Side-chain edits to an antibody Fv against a Micromonospora kinase

The target is a predicted kinase from Micromonospora, possibly a single domain of the full protein.

Target sequence: MPWASASPETGPHSSPNALLSTRIPAPAGPITVTGVTRLIATRGLPASGKTTFARTLQPSVVRVNRDDLRRMLHGARLFTQWAESQVNTAQRAQVEALLRARVDVCVDDTNLPARTLREWARLAAQHGATFEVHDFTDVPLEECLRRDAARPAEDRVGEEPIRRLHERFLANRPLPLPVPEVTPGRPAAVHPPTGSSGSSTTA

Starting Fv: VH: QVKLVQSGAEVKKPGASVKVSCKASGYTDTSDYTAWVRQAPGQGLEWIGEITLRSGLTNYAQKFQGRATMTADTSTSTVYMELSSLRSEDTAVYYCARGTYDDPDGAVWGQGTTVTVSS VL: DIQMTQSPSSLSASVGDRVTITCQASQDVDGDLNWYQQKPGKAPKLLIYYGNLLNSGVPSRFSGSGSGTDYTFTISSLQPEDIATYYCQQEWNEPLTFGGGTKVEIK

Backbone model:
């Protein structure tokens, strides 16, 4: 269970604009290392424990999840090519905007393909963030199937899709899956601003 | 099913540039990538690089870094690959291929564009 | 860059023969290895992905095996329509790289 390093260095937060709001207690989850934003990807089959982990990091690490986006955008998990394209658009926009604002983000999805991880790592590098993977690929298939079947019907992925993901990505491979070596993308030139001028498969 | 149509054959002189297009007819997944692969006459396949359509992020093989530029126009479902400072060694058939991150069965190849670099 | 060494560079076999092509990566690619078939004048066609999984619609006489750095592609019973050049390709790290190809001909 990878956790961010604890750091005693926390900048004081003082905001006059918070006079009308209730202060929220500090979250119990991992603490961001000083000055460096984190992008965290969970990785594993549906129902492998990814979302449970991601929720332990909230609220300080914002969770972005494709299943929640599917339900929010379309009222249901449609899984058509058109609908998934819109989910992809929304997911990328959320993650990029949050990283640009220096907010820690957990992309809580299956994240099984190597290309998916390479793309997240490049996006993190583009925004000066670190990238780490919290891996659940060694949770046994039968346990994932059992946990999924115990979910409310509207949250189930189903046995056949989970078995197909296992066959494609996990069967007969050393687990947990290694993270591929990534060639970082070239960061865009960034000028400092002048003045002031978002569920995939649940774990 | 997505079908990829590439621009027509090009004849160029050394030192010129070429810009090849790859247009999808039908639906375009904005999370898709487009890869470019070339094949010189009688030779094997060579990956040039790829572009992530939604973000515009690119990665090029080191051999092409600085000469290849890929761009995407999502409004027309078209990706472009421009290769500059052409040499006779750049004579090849240039293929685009599109895939999704979640489904390798979705990978689709264009018909190829022949680029000939000669005086 | 991960170099892919494919052998043999060409072979001839009779219809019905078992054909085997090997591919060696310069470093571990963890099963992220594809096999393509290319016929003259055509784009490559994906046959095998992740080392051993058949792409949709590919006949079962085609198979892949291997792990780590060493991979094998097999045609269990060569058919006349299998005349083509075959390429391995790793998808583990960028730049994605191909083997040199194996030209398969019928005797």
């Amino acid at each position: 269970m990878p956790w961010a390093s604890a750091s005693p260095e926390t900048g004081p937060h003082s905001s006059p604009n918070a006079l009308l709001s209730t202060r929220i207690p500090a979250p119990a989850g991992p603490i961001t290392v000083t000055g460096v934003t984190r992008l965290i990807a969970t990785r594993g089959l549906p129902a492998s424990g990814k979302t449970t982990f991601a929720r332990t990091l909230q609220p300080s690490v914002v969770r972005v999840n494709r299943d929640d986006l599917r339900r929010m955008l379309h009222g249901a998990r449609l899984f058509t090519q058109w609908a998934e394209s819109q989910v992809n658009t929304a997911q990328r926009a959320q993650v990029e905007a949050l990283l640009r604002a220096r907010v820690d983000v957990c992309v809580d999805d299956t994240n099984l393909p190597a290309r998916t991880l390479r793309e997240w790592a490049r996006l993190a590098a583009q925004h000066g963030a670190t990238f780490e993977v919290h891996d659940f690929t060694d949770v046994p298939l039968e346990e994932c199937l059992r946990r999924d079947a115990a979910r409310p019907a509207e949250d189930r992925v189903g046995e056949e899709p989970i078995r197909r993901l296992h066959e494609r990505f996990l069967a007969n491979r050393p687990l947990p899956l290694p993270v591929p070596e990534v060639t970082p993308g070239r960061p865009a030139a960034v000028h400092p601003p002048t003045g002031s001028s978002g569920s995939s498969t649940t774990a | 099913q997505v079908k990829l149509v590439q621009s027509g054959a090009e004849v160029k002189k050394p030192g010129a540039s070429v810009k090849v297009s790859c247009k999808a007819s039908g639906y375009t997944d904005t999370s898709d990538y487009t890869a470019w692969v070339r094949q010189a006459p009688g030779q094997g396949l060579e990956w040039i690089g790829e572009i992530t359509l939604r973000s515009g992020l690119t990665n090029y093989a080191q051999k092409f870094q600085g000469r290849a530029t890929m761009t995407a126009d999502t409004s027309t479902s078209t990706v472009y690959m421009e290769l500059s400072s052409l040499r006779s060694e750049d004579t090849a058939v240039y293929y685009c291929a599109r895939g999704t991150y979640d489904d390798p069965d979705g990978a689709v190849w264009g018909q190829g564009t022949t680029v000939t670099v000669s005086s | 860059d991960i170099q892919m060494t494919q052998s043999p560079s060409s072979l001839s076999a009779s219809v019905g023969d078992r054909v085997t092509i090997t591919c060696q990566a310069s470093q571990d690619v963890d099963g992220d290895l594809n096999w393509y078939q290319q016929k003259p004048g055509k784009a490559p066609k994906l046959l095998i992905y992740y080392g051993n999984l058949l792409n949709s619609g590919v006949p079962s006489r085609f198979s892949g095996s291997g792990s780590g750095t060493d991979y094998t592609f097999t045609i269990s019973s060569l058919q006349p329509e299998d005349i083509a050049t075959y390429y391995c390709q790793q998808e583990w790290n960028e730049p994605l790289t191909f083997g040199g190809g194996t030209k398969v001909e019928i005797k």

The site is an arginine-rich surface. One target helix presents R115, R118, E119 and R122, neighbouring helices add T89, R92, R168 and F169, and a loop running through P178 and T183 borders them. Numbering is sequential along each chain and follows no antibody scheme. All structures and binding effects here are model predictions, and experiments might show something different.

Step 1. The edit Y to Q at heavy-chain position 101, in CDR-H3, is predicted to impair binding. The tyrosine lies against target R115 and E119 and hydrogen bonds to E119, while the glutamine variant has no reliable modelled placement. Glutamine can also form hydrogen bonds, so the missing ingredient may be the ring's nonpolar surface. The starting design remains the current lead.

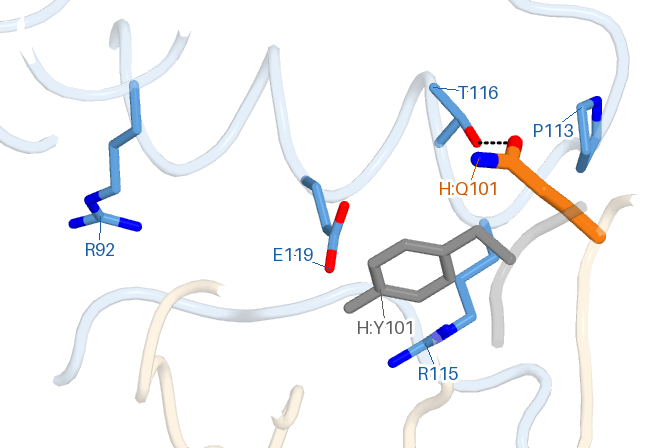
Heavy-chain Y to Q at position 101, with the old side chain gray, the new one orange, and target residues including R115 and E119 blue. Dashes in these pictures mark polar contacts in a single prediction; the text follows the consensus of the predictions, so the two can differ.

Step 2. Changing R to L at heavy-chain position 54, in CDR-H2, is predicted to be harmless, with no clear gain. Arginine touches target T89 and R92 and hydrogen bonds to T89. Leucine keeps the packing without the bond, and in a shifted pose heavy-chain Y101 reaches R92. Neither the charge nor that bond appears essential in this setting. The current lead keeps arginine.

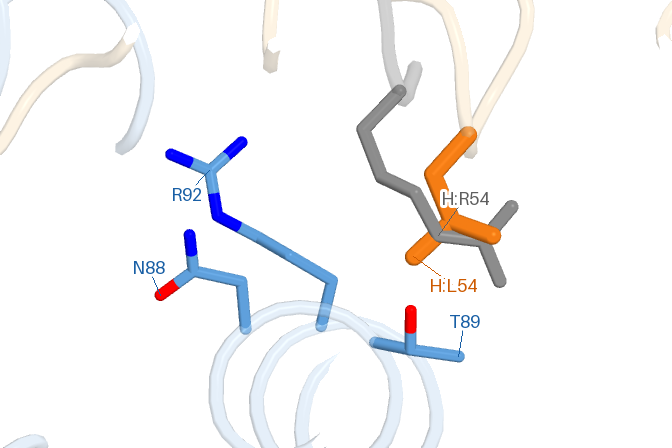
Heavy-chain R to L at position 54, beside target N88, T89 and R92.

Step 3. Two light-chain edits come together, L to R at position 53 in CDR-L2 and L to N at position 96 in CDR-L3, and the predicted effect is negative. L53 rests against target R168, and L96 only grazes target R115 and R118. The variant cannot be placed with confidence. A positive charge beside R168 could be repulsive, but the two edits cannot be separated, and both are dropped.

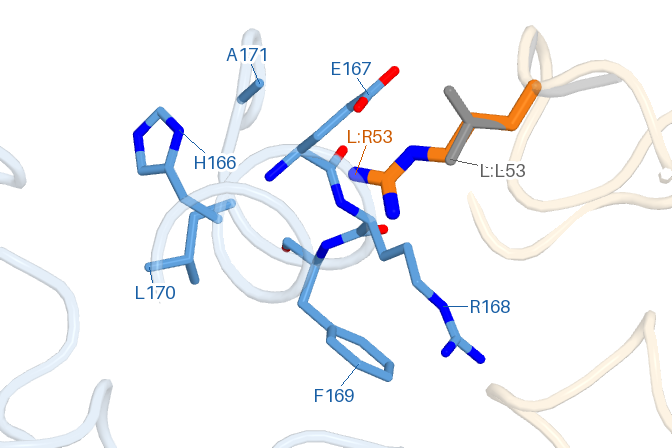
Light-chain L to R at position 53, overlaid on the earlier design's pose near target E167, R168 and F169.

Step 4. Replacing P with A at heavy-chain position 104, in CDR-H3, is predicted to be harmful. Proline contacts target R168, whereas the alanine variant yields no dependable pose. Proline's ring restricts the backbone, so it may hold the loop in shape as well as supplying contact surface. The current lead is unchanged.

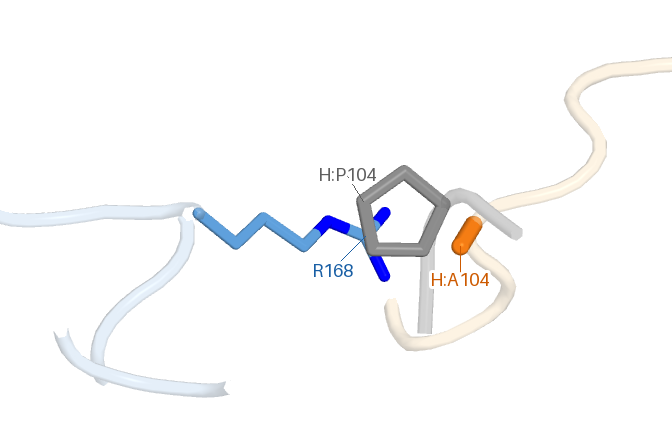
Heavy-chain P to A at position 104, next to target R168.

Step 5. The heavy-chain edits N to I at position 59, in CDR-H2, and Y to I at position 101 are together predicted to improve binding greatly. N59 scarcely reaches target R122, while I59 sits against both R122 and T183. I101 retains the contacts with target R115 and E119, gives up the hydrogen bond to E119, and adds packing and a backbone hydrogen bond to T116.

The pose also shifts. Heavy-chain I51 meets target A188, and heavy-chain L57 leaves target L123. Heavy-chain R54 gains a backbone hydrogen bond to target R92, though it nears the like charge of R66. Isoleucine plausibly suits the nonpolar stems of the target's arginines, but neither edit can take the credit alone. Both enter the current lead.

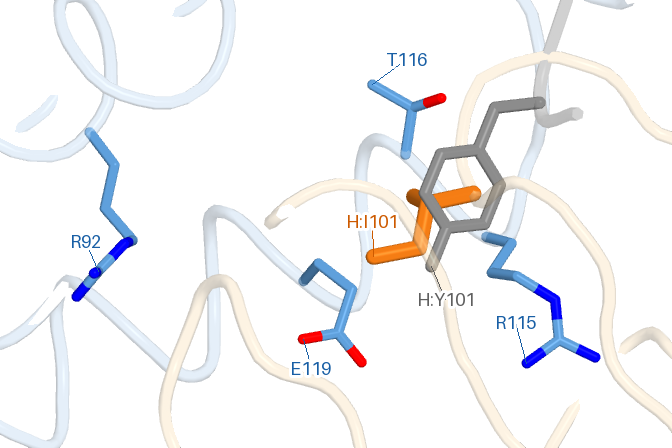
Heavy-chain Y to I at position 101, among target R92, R115, T116 and E119.

Step 6. For Y to H at heavy-chain position 33, in CDR-H1, the predicted effect is strongly negative. Both rings contact target R115, but with histidine, heavy-chain I101 loses touch with R115 and heavy-chain D103 loses its salt bridge to target R168. Tyrosine's larger ring may be a better partner for arginine and a better support for CDR-H3. Tyrosine stays.

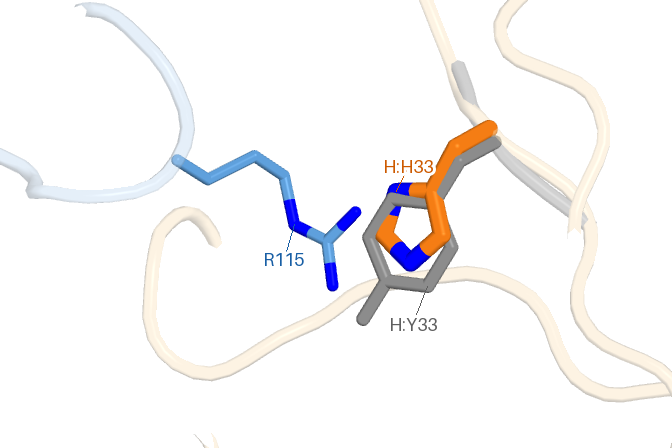
Heavy-chain Y to H at position 33, beside target R115.

Step 7. The framework edit Y to W at light-chain position 49 is predicted to impair binding. Tyrosine only brushes target R168, and tryptophan lies more fully against it. The contacts do not explain the loss, and the current lead retains tyrosine.

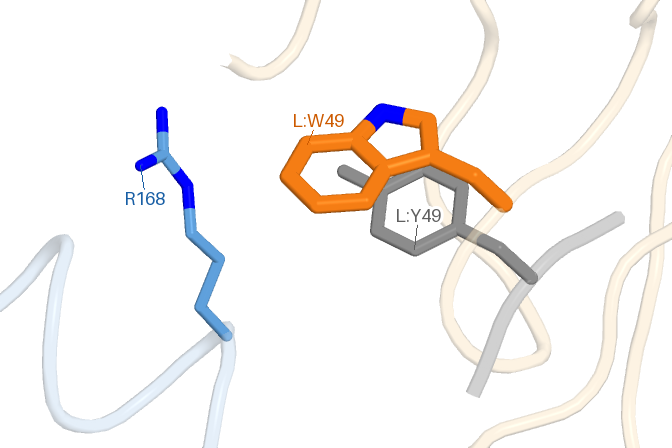
Light-chain Y to W at position 49, near target R168.

Step 8. Shortening I to V at heavy-chain position 101 is predicted to be harmful. Valine still touches target R115 and T116, but the contact with E119 and the backbone hydrogen bond to T116 disappear. Taken with the glutamine result, this suggests that the position needs a largely nonpolar side chain long enough to reach E119. Isoleucine is kept.

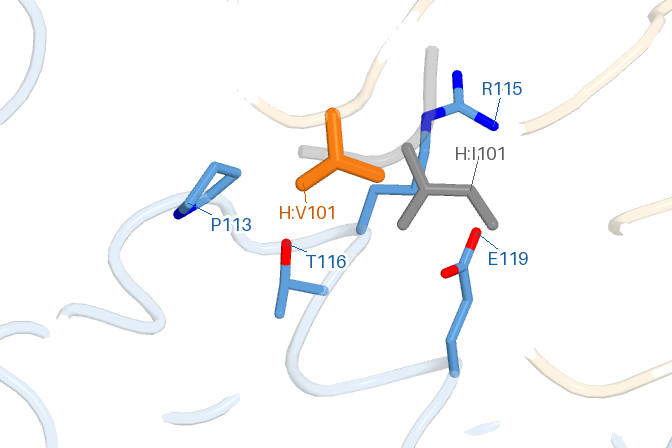
Heavy-chain I to V at position 101, with target R115, T116 and E119.

Step 9. The heavy-chain pair S to Y at position 55, in CDR-H2, and P to G at position 104 probably has a negative predicted effect. S55 hydrogen bonds to target E119 and, through its backbone, to Q126. Tyrosine trades these bonds for packing against R92 and L123. P104 lies against target F169 in this pose, while glycine makes no lasting contact.

Elsewhere, heavy-chain L57 leaves target G185 to P187, although new contacts form with target H191, R66 and R168. Lost hydrogen bonds or a looser CDR-H3 could each be responsible. Neither edit is carried forward.

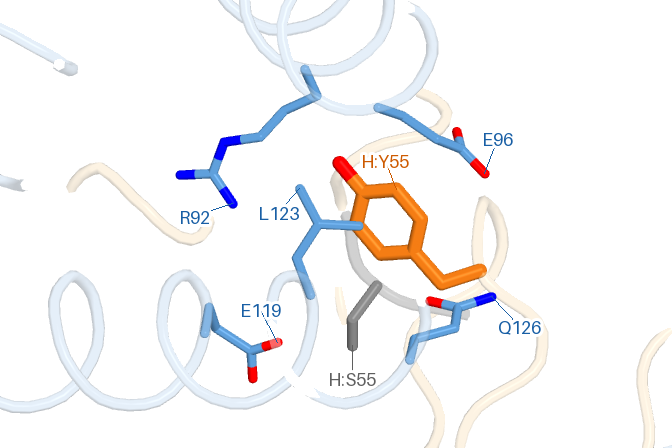
Heavy-chain S to Y at position 55, among target R92, E119, L123 and Q126.

Step 10. Changing D to I at light-chain position 32, in CDR-L1, is predicted to be helpful. Aspartate makes only glancing contact with target A114, and isoleucine does likewise with R173. The clearer changes involve neighbours: light-chain Y50 gains a hydrogen bond to the backbone of target A114, and light-chain E91 settles against R115, while light-chain E94 loses a backbone hydrogen bond to T183. The benefit may be indirect, from removing a charge with no salt-bridge partner on the target and letting nearby residues seat better. The edit joins the current lead.

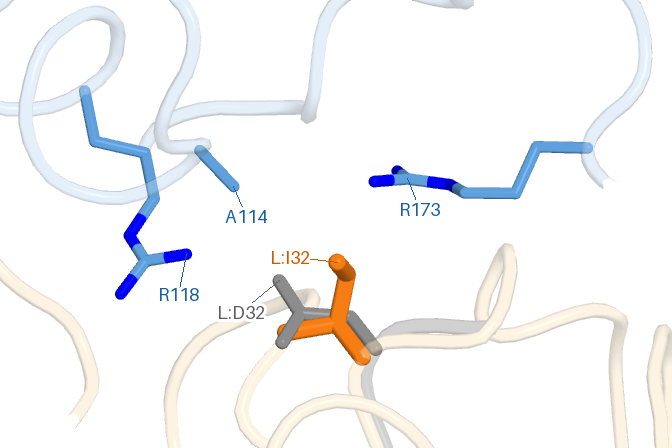
Light-chain D to I at position 32, near target A114, R118 and R173.

Step 11. Enlarging I to F at the same light-chain position 32 is predicted to impair binding severely. Where isoleucine skims target R173, phenylalanine presses against A114 and P178. Heavy-chain I59 gains contact with target G185, but light-chain E91 and E94 lose their packing with R115 and T183, and heavy-chain D29 loses a hydrogen bond to N88. The ring may wedge the surfaces apart, gaining local contact at the expense of the wider fit. Isoleucine remains.

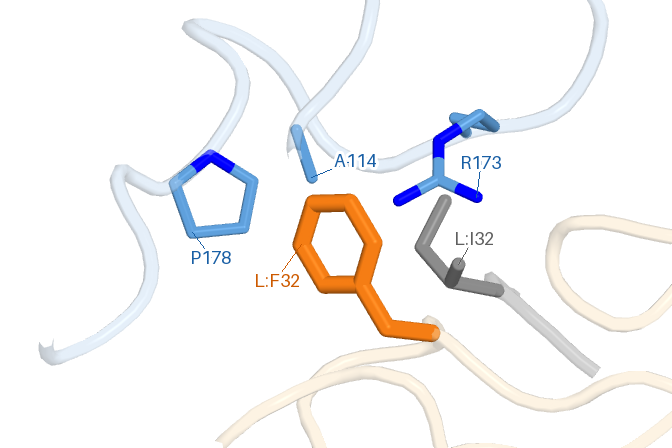
Light-chain I to F at position 32, beside target A114, R173 and P178.

Step 12. The edit I to M at heavy-chain position 51, in CDR-H2, is predicted to be neutral. Either side chain contacts target A188, suggesting that both nonpolar shapes fit. Heavy-chain framework residue A72 gains backbone hydrogen bonds with target A189 and H191 and touches V190, without a net advantage. The current lead stands.

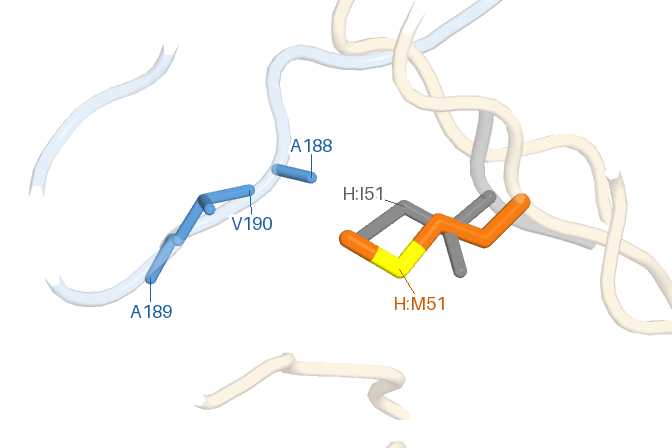
Heavy-chain I to M at position 51, alongside target A188, A189 and V190.

Step 13. Swapping G for R at heavy-chain position 56, in CDR-H2, leaves predicted binding about the same. The backbone hydrogen bond with target A188 survives. Arginine adds packing against target R92 and V190, while heavy-chain D29 and A72 gain contacts with N88 and H191. Repulsion between the new charge and R92 may cancel these gains. Glycine is retained.

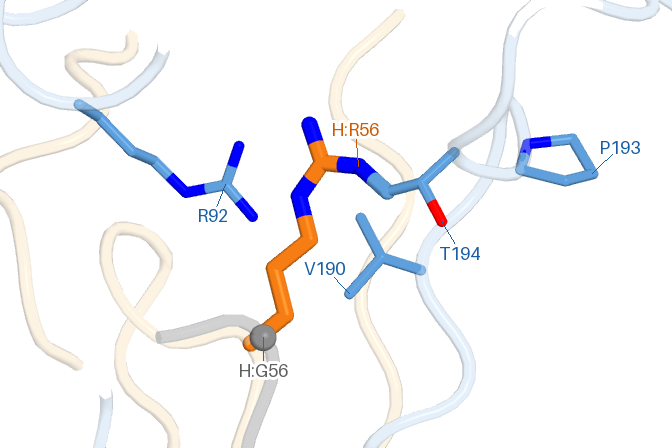
Heavy-chain G to R at position 56, near target R92 and V190.

Step 14. The edit L to S at heavy-chain position 57, in CDR-H2, is predicted to improve binding. Leucine touches target R122, Q126 and G185 to P187, and serine exchanges this packing for a hydrogen bond to Q126. Heavy-chain R54 moves from packing against target R92 to E119, while heavy-chain S55 adds a backbone hydrogen bond to E119 and contact with R122. Heavy-chain E50 is no longer close to the like charge of E119, and heavy-chain Y27 leaves target Q81. The smaller side chain may let CDR-H2 settle more snugly against the helix. This variant becomes the current lead.

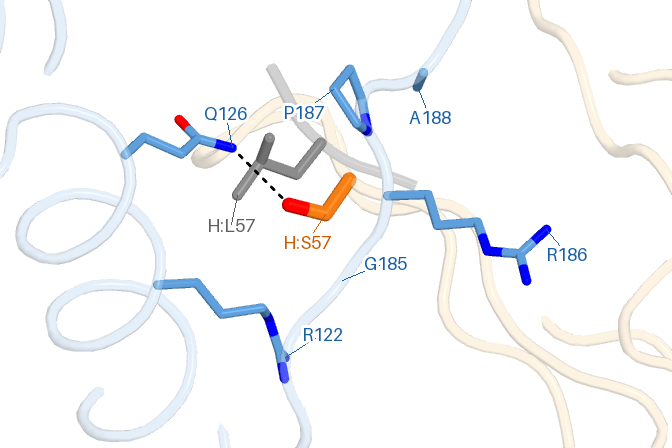
Heavy-chain L to S at position 57, among target R122, Q126 and G185 to A188.

The best design overall is the one from step 14, carrying heavy-chain S57, I59 and I101 and light-chain I32. Its interface is modelled with confidence, and its predicted binding is far better than that of the starting Fv.

Final Fv: VH: QVKLVQSGAEVKKPGASVKVSCKASGYTDTSDYTAWVRQAPGQGLEWIGEITLRSGSTIYAQKFQGRATMTADTSTSTVYMELSSLRSEDTAVYYCARGTIDDPDGAVWGQGTTVTVSS VL: DIQMTQSPSSLSASVGDRVTITCQASQDVDGILNWYQQKPGKAPKLLIYYGNLLNSGVPSRFSGSGSGTDYTFTISSLQPEDIATYYCQQEWNEPLTFGGGTKVEIK

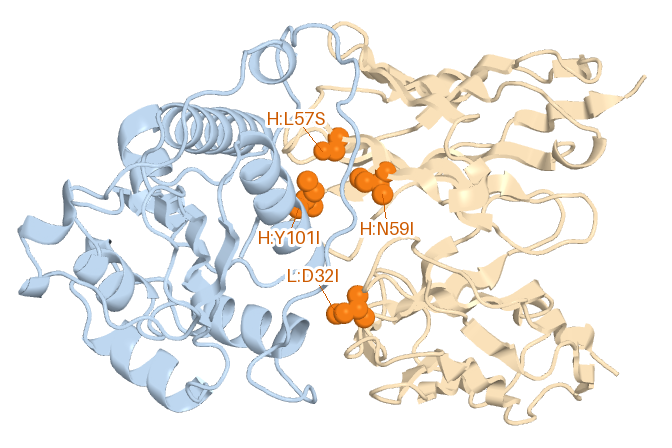
The whole final complex, with the target pale blue, the binder pale orange, and side chains that differ from the start as orange spheres.

Against this target, the predictions favor acidic partners for the arginines, supported by nonpolar side chains of the right size. In the final model, heavy-chain E50 and light-chain E91 pair with target R115, light-chain E94 with R118 and R122, heavy-chain D103 and D105 with R168, and light-chain D30 with R173. Light-chain W92 covers target P178 to P180. These residues are never edited, so their importance is inferred from contacts.

On the heavy chain, the predictions favor tyrosine at 33 against target R115, isoleucines at 59 and 101 as a pair, and proline at 104 beside F169. Small polar side chains at 55 and 57 suit target E119 and Q126, while the nearby backbone bonds to the target loop from R186 to H191. Positions 51, 54 and 56 tolerate the alternatives tried. On the light chain, position 32 does best with a medium-sized aliphatic residue.

The predictions disfavor glutamine or valine at heavy-chain 101, histidine at heavy-chain 33, loss of the heavy-chain 104 proline, and larger rings at light-chain 32 and 49. Added positive charge brings no predicted benefit where tried. Extra contact at an edited position counts for little unless the surrounding interface also fits well.